Designing a Minibinder Against a Bacterial DUF6933 Protein

The target is a bacterial DUF6933 domain-containing protein, with this sequence: MILYLTKETIETYKVKMPYEMRRFHKKLANSLIEKEKGNRILEWGGKIFYFDKRKCLQVINFESKFTLFFFDFKEIEDVGEYISHYLFEIYKNNIEMKKLLEKYFVESPILCLSSLKDKSIIATLNYTQRAFADNGDRFYDFIQNGILKTIEINKKINFEYLFSKKVENKTEYFYSNEMFEETLKKRYKSKD

The starting minibinder is: NKEEIEELIEELIEALDELLEEFKKFPNNPGADFWEYEFKIIKYFKIFFLFVKLLIKEVKKEKR

All structures and binding outcomes here are computed predictions, not measurements.

What happens when the binder's first helix takes the replacements Glu11Gln and Ala15Ile?

Result: The variant is a poorer predicted binder, so the starting design remains the parent sequence, the best design so far. In that design, Glu11 lies against target Arg23 and Phe24 and hydrogen-bonds to the Phe24 backbone, while Ala15 also touches Phe24. The variant has no reliable modelled pose. A branched isoleucine may crowd a space that suits alanine, but the two effects cannot be separated.

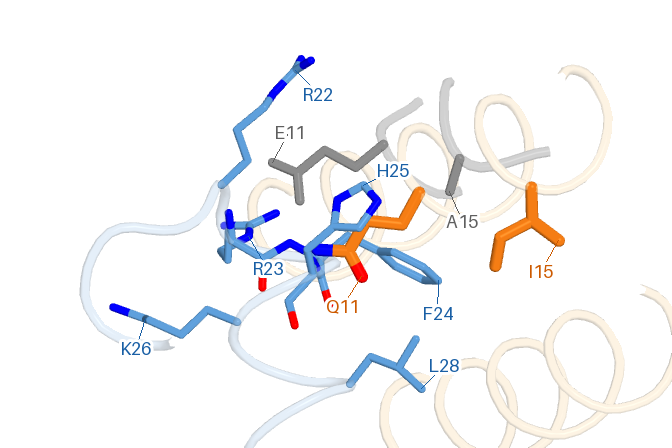
Glu11Gln and Ala15Ile are overlaid on the parent pose near target Arg23, Phe24 and His25, with old side chains gray, new ones orange and target residues blue. Here and below, any dashes link polar atoms that lie close in one sampled model; the text goes by what most predictions agree on, which may be fewer bonds.

How does the binder fare with Glu7Ser and Leu12Val, both in the first helix?

Result: The pair is predicted to be helpful and enters the parent sequence. Ser7 gives up the glutamate's salt bridge to target Arg23, while Val12 keeps the leucine's hydrophobic contact with target Phe24. Binder Lys61 also no longer sits near target Lys27. Less repulsion between these positive charges may contribute, since the contacts at the replaced positions do not explain the gain.

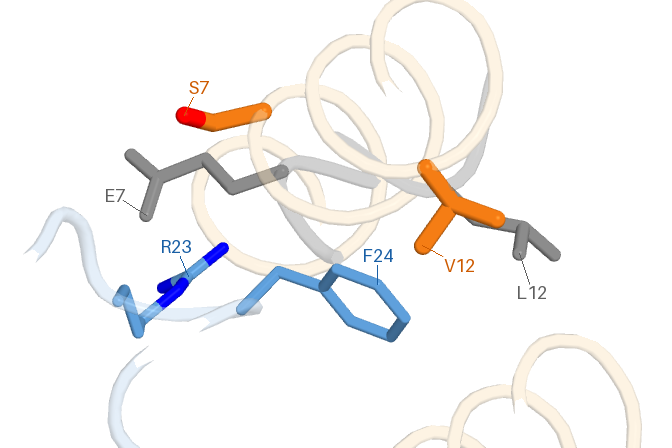
Leu12Val and Glu7Ser appear beside target Arg23 and Phe24.

What if Ser7Glu restores the glutamate, alongside Leu55Tyr in the second helix?

Result: This is a much poorer predicted binder, and neither replacement is kept. Neither Ser7 nor Leu55 has a steady target contact in the parent sequence, and the variant cannot be placed with confidence, so the contacts leave the loss unexplained.

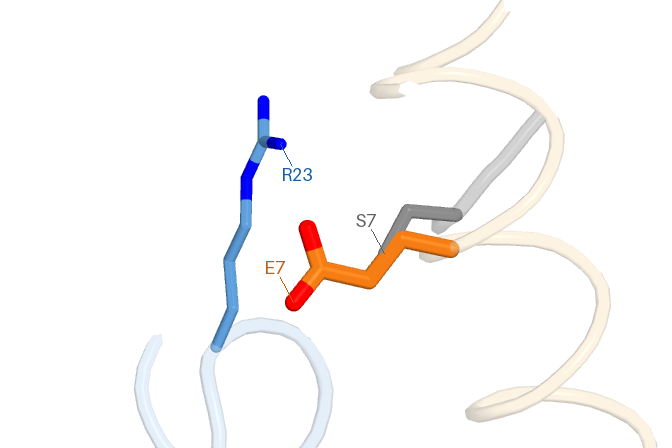
Ser7Glu is shown with target Arg23.

What comes of combining Val12Phe in the first helix with Lys43Val and Val59Ile in the second?

Result: The combination gives a better predicted binder, which becomes the parent sequence. Phe12 still meets target Phe24, now offering one aromatic ring to another. Lys43 rests on target Pro109, whereas Val43 only grazes it and nearby Phe105 and Val106. Position 59 stays out of steady contact.

Elsewhere, binder Ser7 gains a hydrogen bond and Glu11 a salt bridge to target Arg23, and binder Trp35 reaches target Phe88, although binder Leu8 and Glu11 stop packing against Phe24. The gain may reflect this wider adjustment and cannot be assigned to one replacement.

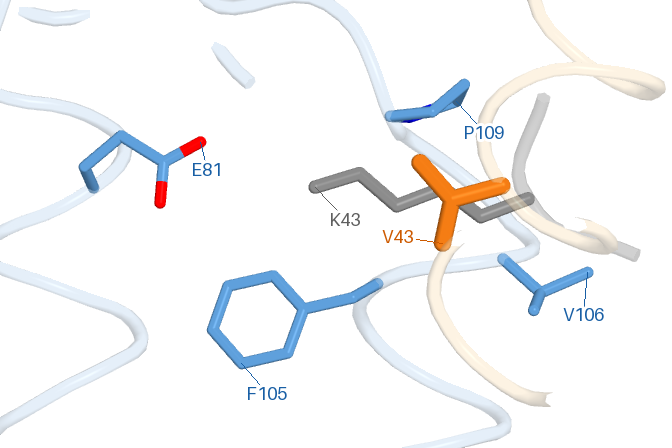
Lys43Val is shown with target Glu81, Phe105, Val106 and Pro109.

How does the second helix respond to Ile47Met and Glu58Lys?

Result: Together they are predicted to be very harmful, and the parent sequence stands. Ile47 normally nestles against target Pro109 and Ile110, and Glu58 forms a salt bridge with target Lys27. No dependable pose emerges for the variant. Lysine at 58 could turn that attraction into repulsion, and flexible methionine may fit differently from isoleucine.

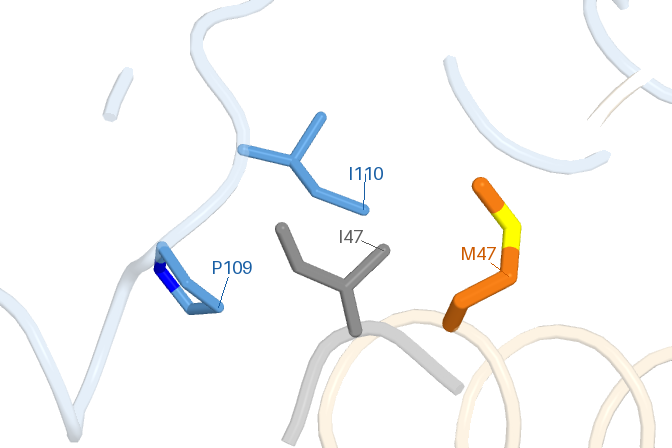
Ile47Met is overlaid on the parent pose beside target Pro109 and Ile110.

What do Glu11Trp and Phe12Ile in the first helix do when joined by Lys46Met in the second?

Result: They make a much poorer predicted binder and are dropped. In the parent sequence, Glu11 engages both the charge of target Arg23 and the backbone of Phe24, Phe12 leans on Phe24, and Lys46 lies against target Pro109. The variant's placement is uncertain. Tryptophan cannot supply glutamate's charge or its hydrogen-bond-accepting oxygens, which is one plausible cause.

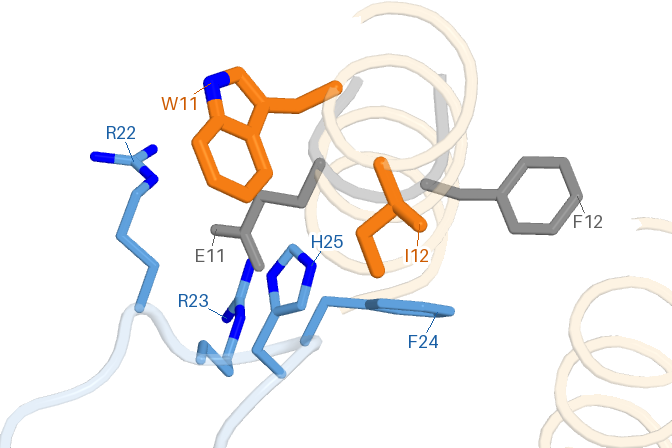
Glu11Trp and Phe12Ile are overlaid on the parent pose near target Arg22, Arg23, Phe24 and His25.

What follows from Leu8Pro in the first helix and Ile42Leu in the second?

Result: The pair is predicted to be strongly harmful and is set aside. Beforehand, Leu8 touches target Arg23 and Ile42 touches target Val106; afterward, there is no trustworthy pose. Proline lacks the backbone amide hydrogen that a helix uses for bonding, so it may distort the first helix. The altered branching at position 42 could also matter.

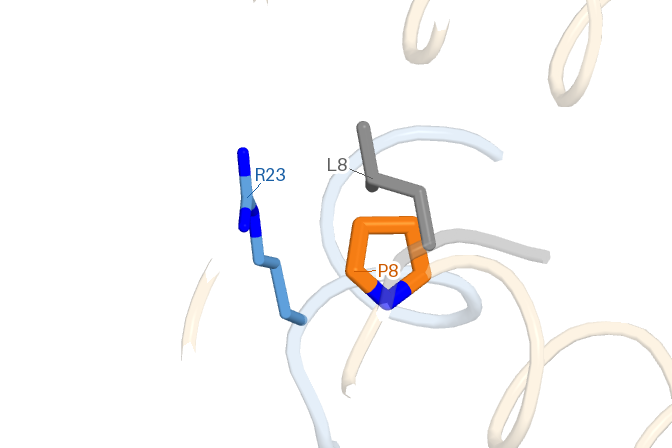
Leu8Pro appears next to target Arg23.

How do the aromatic replacements Glu11Phe, Phe12Trp and Lys46Phe fare?

Result: A much poorer predicted binder emerges, leaving the parent sequence unchanged. Without a reliable pose, the fate of the old contacts with target Arg23, Phe24 and Pro109 is unknown. Phenylalanine at 11 cannot make the glutamate's polar bonds, and the larger groups at 12 and 46 may be hard to accommodate.

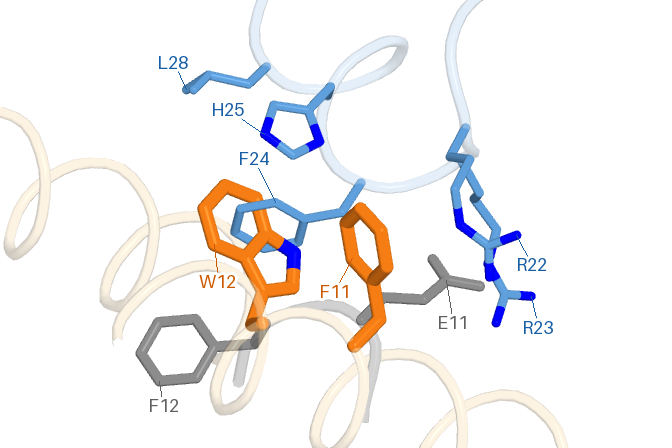
Glu11Phe and Phe12Trp are overlaid on the parent pose near target Arg23, Phe24 and Leu28.

What if each helix receives a glutamine, through Ala15Gln and Leu50Gln?

Result: These replacements are predicted to be very harmful, and both are discarded. Ala15 sits against target Phe24 and Leu50 against target Pro109 in the parent sequence, but the variant finds no convincing placement. Both target side chains are nonpolar, so an amide buried against either might lose its water without finding a hydrogen-bond partner. Position 15 may also be short of room.

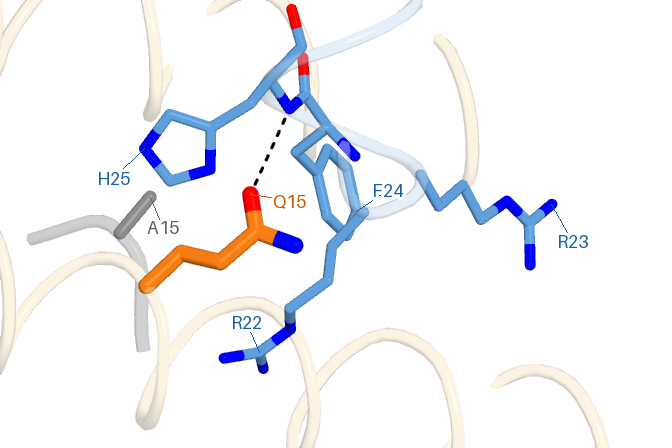
Ala15Gln is shown with target Arg22, Arg23, Phe24 and His25.

What if the glutamines come through Glu11Gln in the first helix and Leu54Gln in the second?

Result: The variant is a much better predicted binder and becomes the parent sequence. Gln11 loses the salt bridge to target Arg23 but hydrogen-bonds to the backbone of Arg23 as well as Phe24, and lies against Arg22 and Phe24. An amide can both donate and accept hydrogen bonds, which may suit this stretch of backbone. Gln54 retains the leucine's contacts with target Phe24, Lys27 and Leu28.

Binder Glu10 gains a salt bridge to target Arg22, binder Phe51 reaches target Ile110, and binder Glu58 moves its salt bridge from Lys27 to Arg23, while Ser7 loses its hydrogen bond. Neither replacement is isolated, but the earlier loss with Glu11Gln now seems more likely to reflect Ala15Ile or the different background.

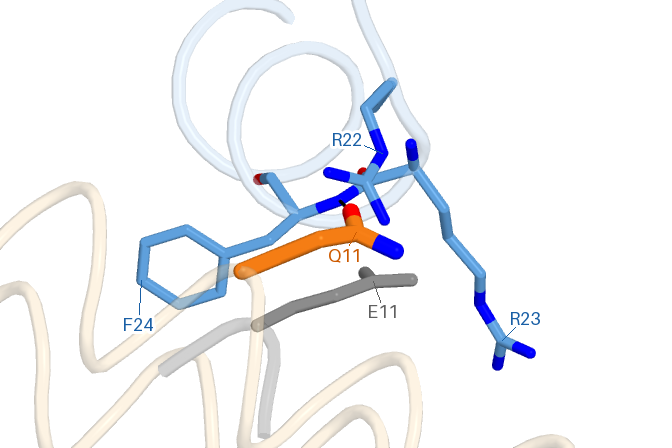
Glu11Gln appears beside target Arg22, Arg23 and Phe24.

What is the effect of Ser7Glu, the loop replacement Asp33Ser, and Phe51Val in the second helix?

Result: The set is predicted to be harmful and is not carried forward. Phe51 spans target Phe24, Leu28 and Ile110, whereas the smaller Val51 reaches only Phe24, which binder Leu55 now also touches. Ser7 brushes target Arg22, but Glu7 has no steady partner, and position 33 has none before or after. Reduced hydrophobic coverage at 51 is a likely explanation.

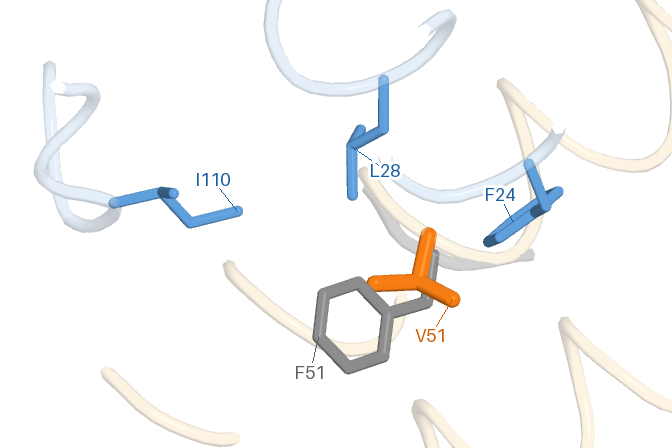
Phe51Val is shown with target Phe24, Leu28 and Ile110.

How do Lys40Asn and Lys46Glu in the second helix affect the design?

Result: It becomes a much poorer predicted binder, so the lysines stay. Lys40 pairs with target Glu81, and Lys46 rests on target Pro109. The variant has no well-defined pose, but neutral asparagine could not keep that salt bridge, and glutamate at 46 reverses the charge while offering a shorter carbon chain to the proline.

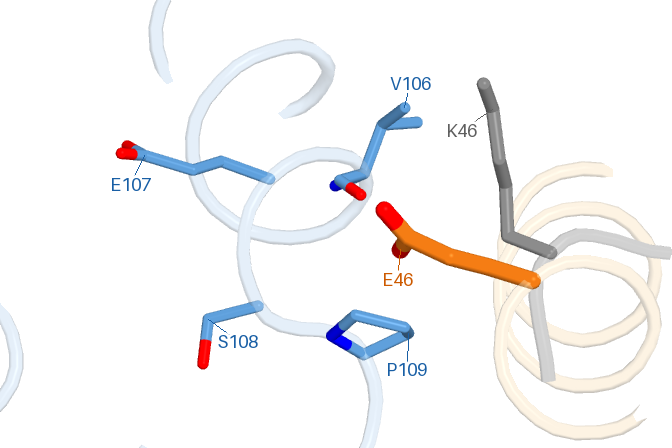
Lys46Glu is overlaid on the parent pose near target Val106, Glu107, Ser108 and Pro109.

What happens when Ser7Glu is paired with Glu38Ile in the second helix?

Result: This pairing is predicted to be strongly harmful and is not retained. Ser7 only skims target Arg22, Glu38 has no steady target contact, and the variant's pose is unresolved. These contacts do not account for so large a loss.

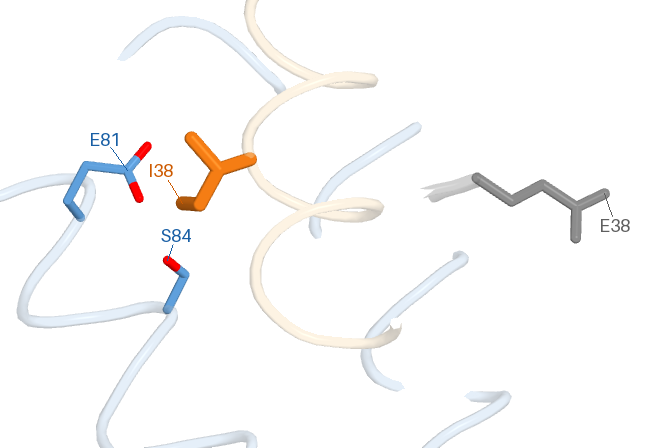
Glu38Ile is overlaid on the parent pose near target Glu81 and Ser84.

How does the first helix take Leu8Ile together with Ala15Ile?

Result: The variant is a much poorer predicted binder than the parent sequence, which stays. Leu8 contacts target Arg23 and Ala15 contacts target Phe24 before the change, and no reliable complex is modelled after it. Isoleucine branches close to the backbone and favors helices less than leucine or alanine, so it may disturb the fit at either site.

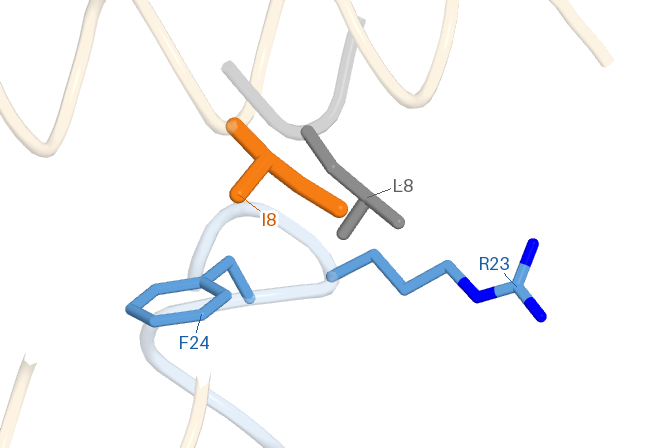
Leu8Ile appears beside target Arg23 and Phe24.

And if Leu8Ile comes with Phe45Leu in the second helix?

Result: The two are predicted to be very harmful and are left out. The variant cannot be confidently positioned. Since Phe45 has no steady target contact, suspicion falls on Leu8 and its fit against target Arg23, although a smaller residue at 45 could affect the binder's own fold.

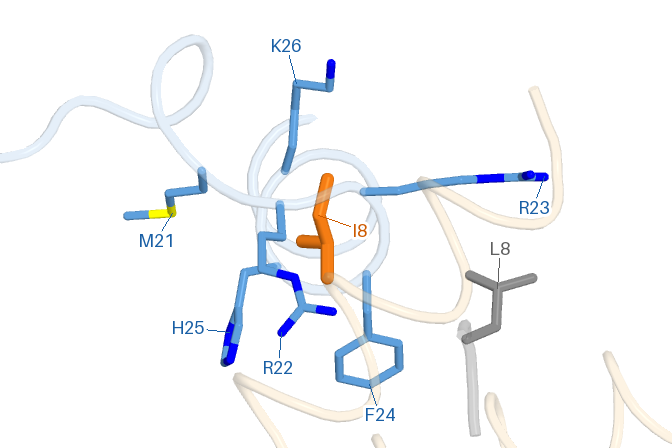
Leu8Ile is overlaid on the parent pose near target Arg22, Arg23 and Phe24.

What do Glu4Ile and Glu62Leu, near the binder's two ends, do in combination with Phe51Val?

Result: They yield a poorer predicted binder, and none is adopted. Glu4 and Glu62 each form a salt bridge with target Arg23, which their uncharged successors merely brush. Val51 keeps target Phe24 but loses Leu28 and Ile110. Binder Leu8 also leaves Arg23, and binder Trp35 leaves target Phe88 and Lys98. New contacts, including a salt bridge from binder Lys25 to target Asp78, apparently do not compensate.

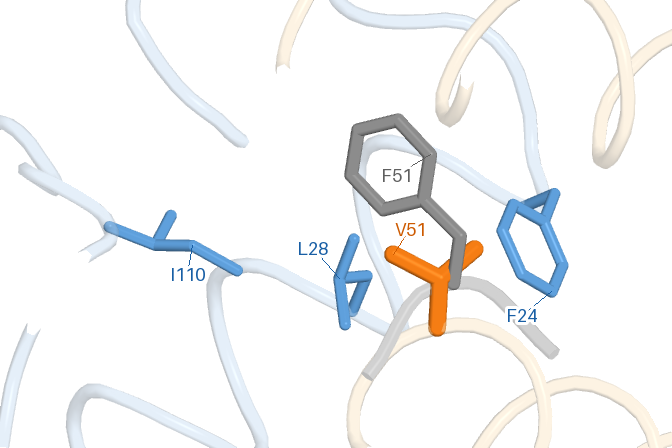
Phe51Val is drawn among target Phe24, Leu28 and Ile110.

What comes of Ile47Met with Phe51Val, a helical turn apart?

Result: The combination is predicted to be harmful, and the parent sequence holds. Met47 preserves the isoleucine's contacts with target Pro109 and Ile110, while Val51 again reaches only Phe24. Binder Ala15 and Glu18 gain contact with target His25, but binder Trp35 loses target Phe88, Lys98 and Glu102. Because a pose survives with Met47, Glu58Lys looks the likelier cause of the earlier large loss, though the backgrounds differ.

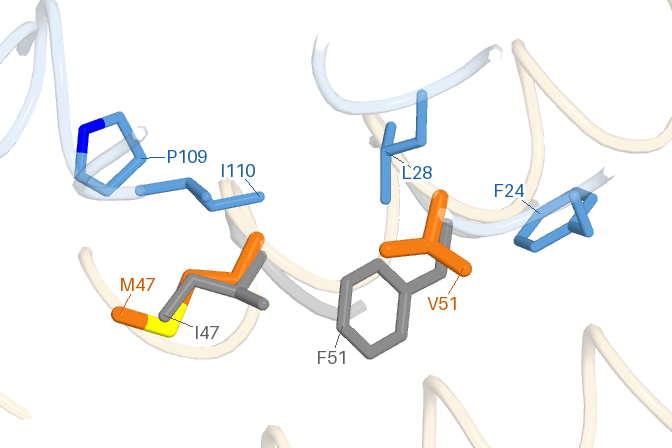
Phe51Val and Ile47Met are shown with target Phe24, Leu28, Pro109 and Ile110.

How does Leu8Ile combine with Phe51Val?

Result: This is a much poorer predicted binder, and it is not kept. Ile8 still touches target Arg23, and binder Glu18 gains a hydrogen bond to target His25, but Val51 loses target Leu28 and Ile110. The drop exceeds that of the other Phe51Val variants, suggesting a cost from Ile8 that the contacts do not reveal.

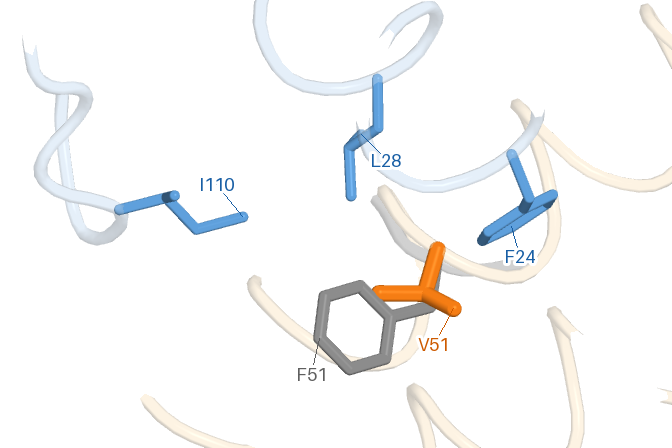
Phe51Val appears next to target Phe24, Leu28 and Ile110.

The best design overall, a much better predicted binder than the start, carries Glu7Ser, Glu11Gln, Leu12Phe, Lys43Val, Leu54Gln and Val59Ile and has a confidently modelled interface. Its sequence is: NKEEIESLIEQFIEALDELLEEFKKFPNNPGADFWEYEFKIIVYFKIFFLFVKQLIKEIKKEKR

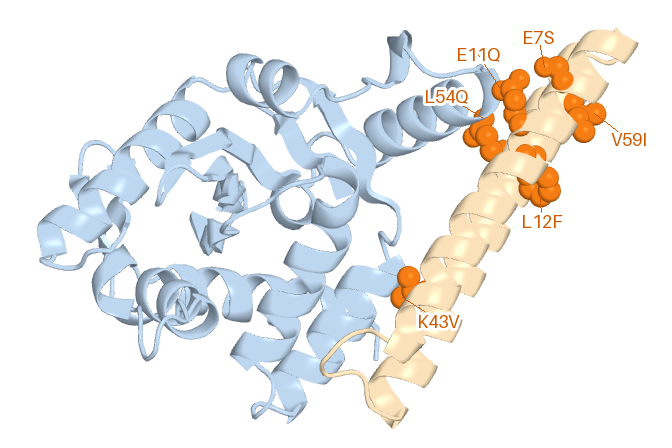
The final complex shows the target in pale blue and the binder in pale orange, with side chains that differ from the start as orange spheres.

What does this target want from a binder?

The predictions favor surrounding target Phe24 with binder Gln11, which bonds to the target backbone, a hydrophobic Phe12, a small Ala15, Gln54, and a large aromatic Phe51 that also reaches target Leu28 and Ile110. Binder Ile47, Leu50 and Lys46 cover the target surface around Pro109 and Ile110, while binder Trp35, Phe39 and Ile42 supply nonpolar bulk against target Phe88, Phe105 and Val106. Complementary charges complete the modelled interface: binder glutamates 10 and 14 face target Arg22, glutamates 4, 58 and 62 face Arg23, and binder Lys40 faces target Glu81.

The predictions also favor keeping binder Ser7 and Leu8. They disfavor aromatic residues at 11, larger residues at 15, glutamine at 50, valine at 51, and charge reversals at 46 or 58. Every variant combines replacements, so these preferences are inferences, best supported where the pattern recurs, as at positions 8, 15 and 51.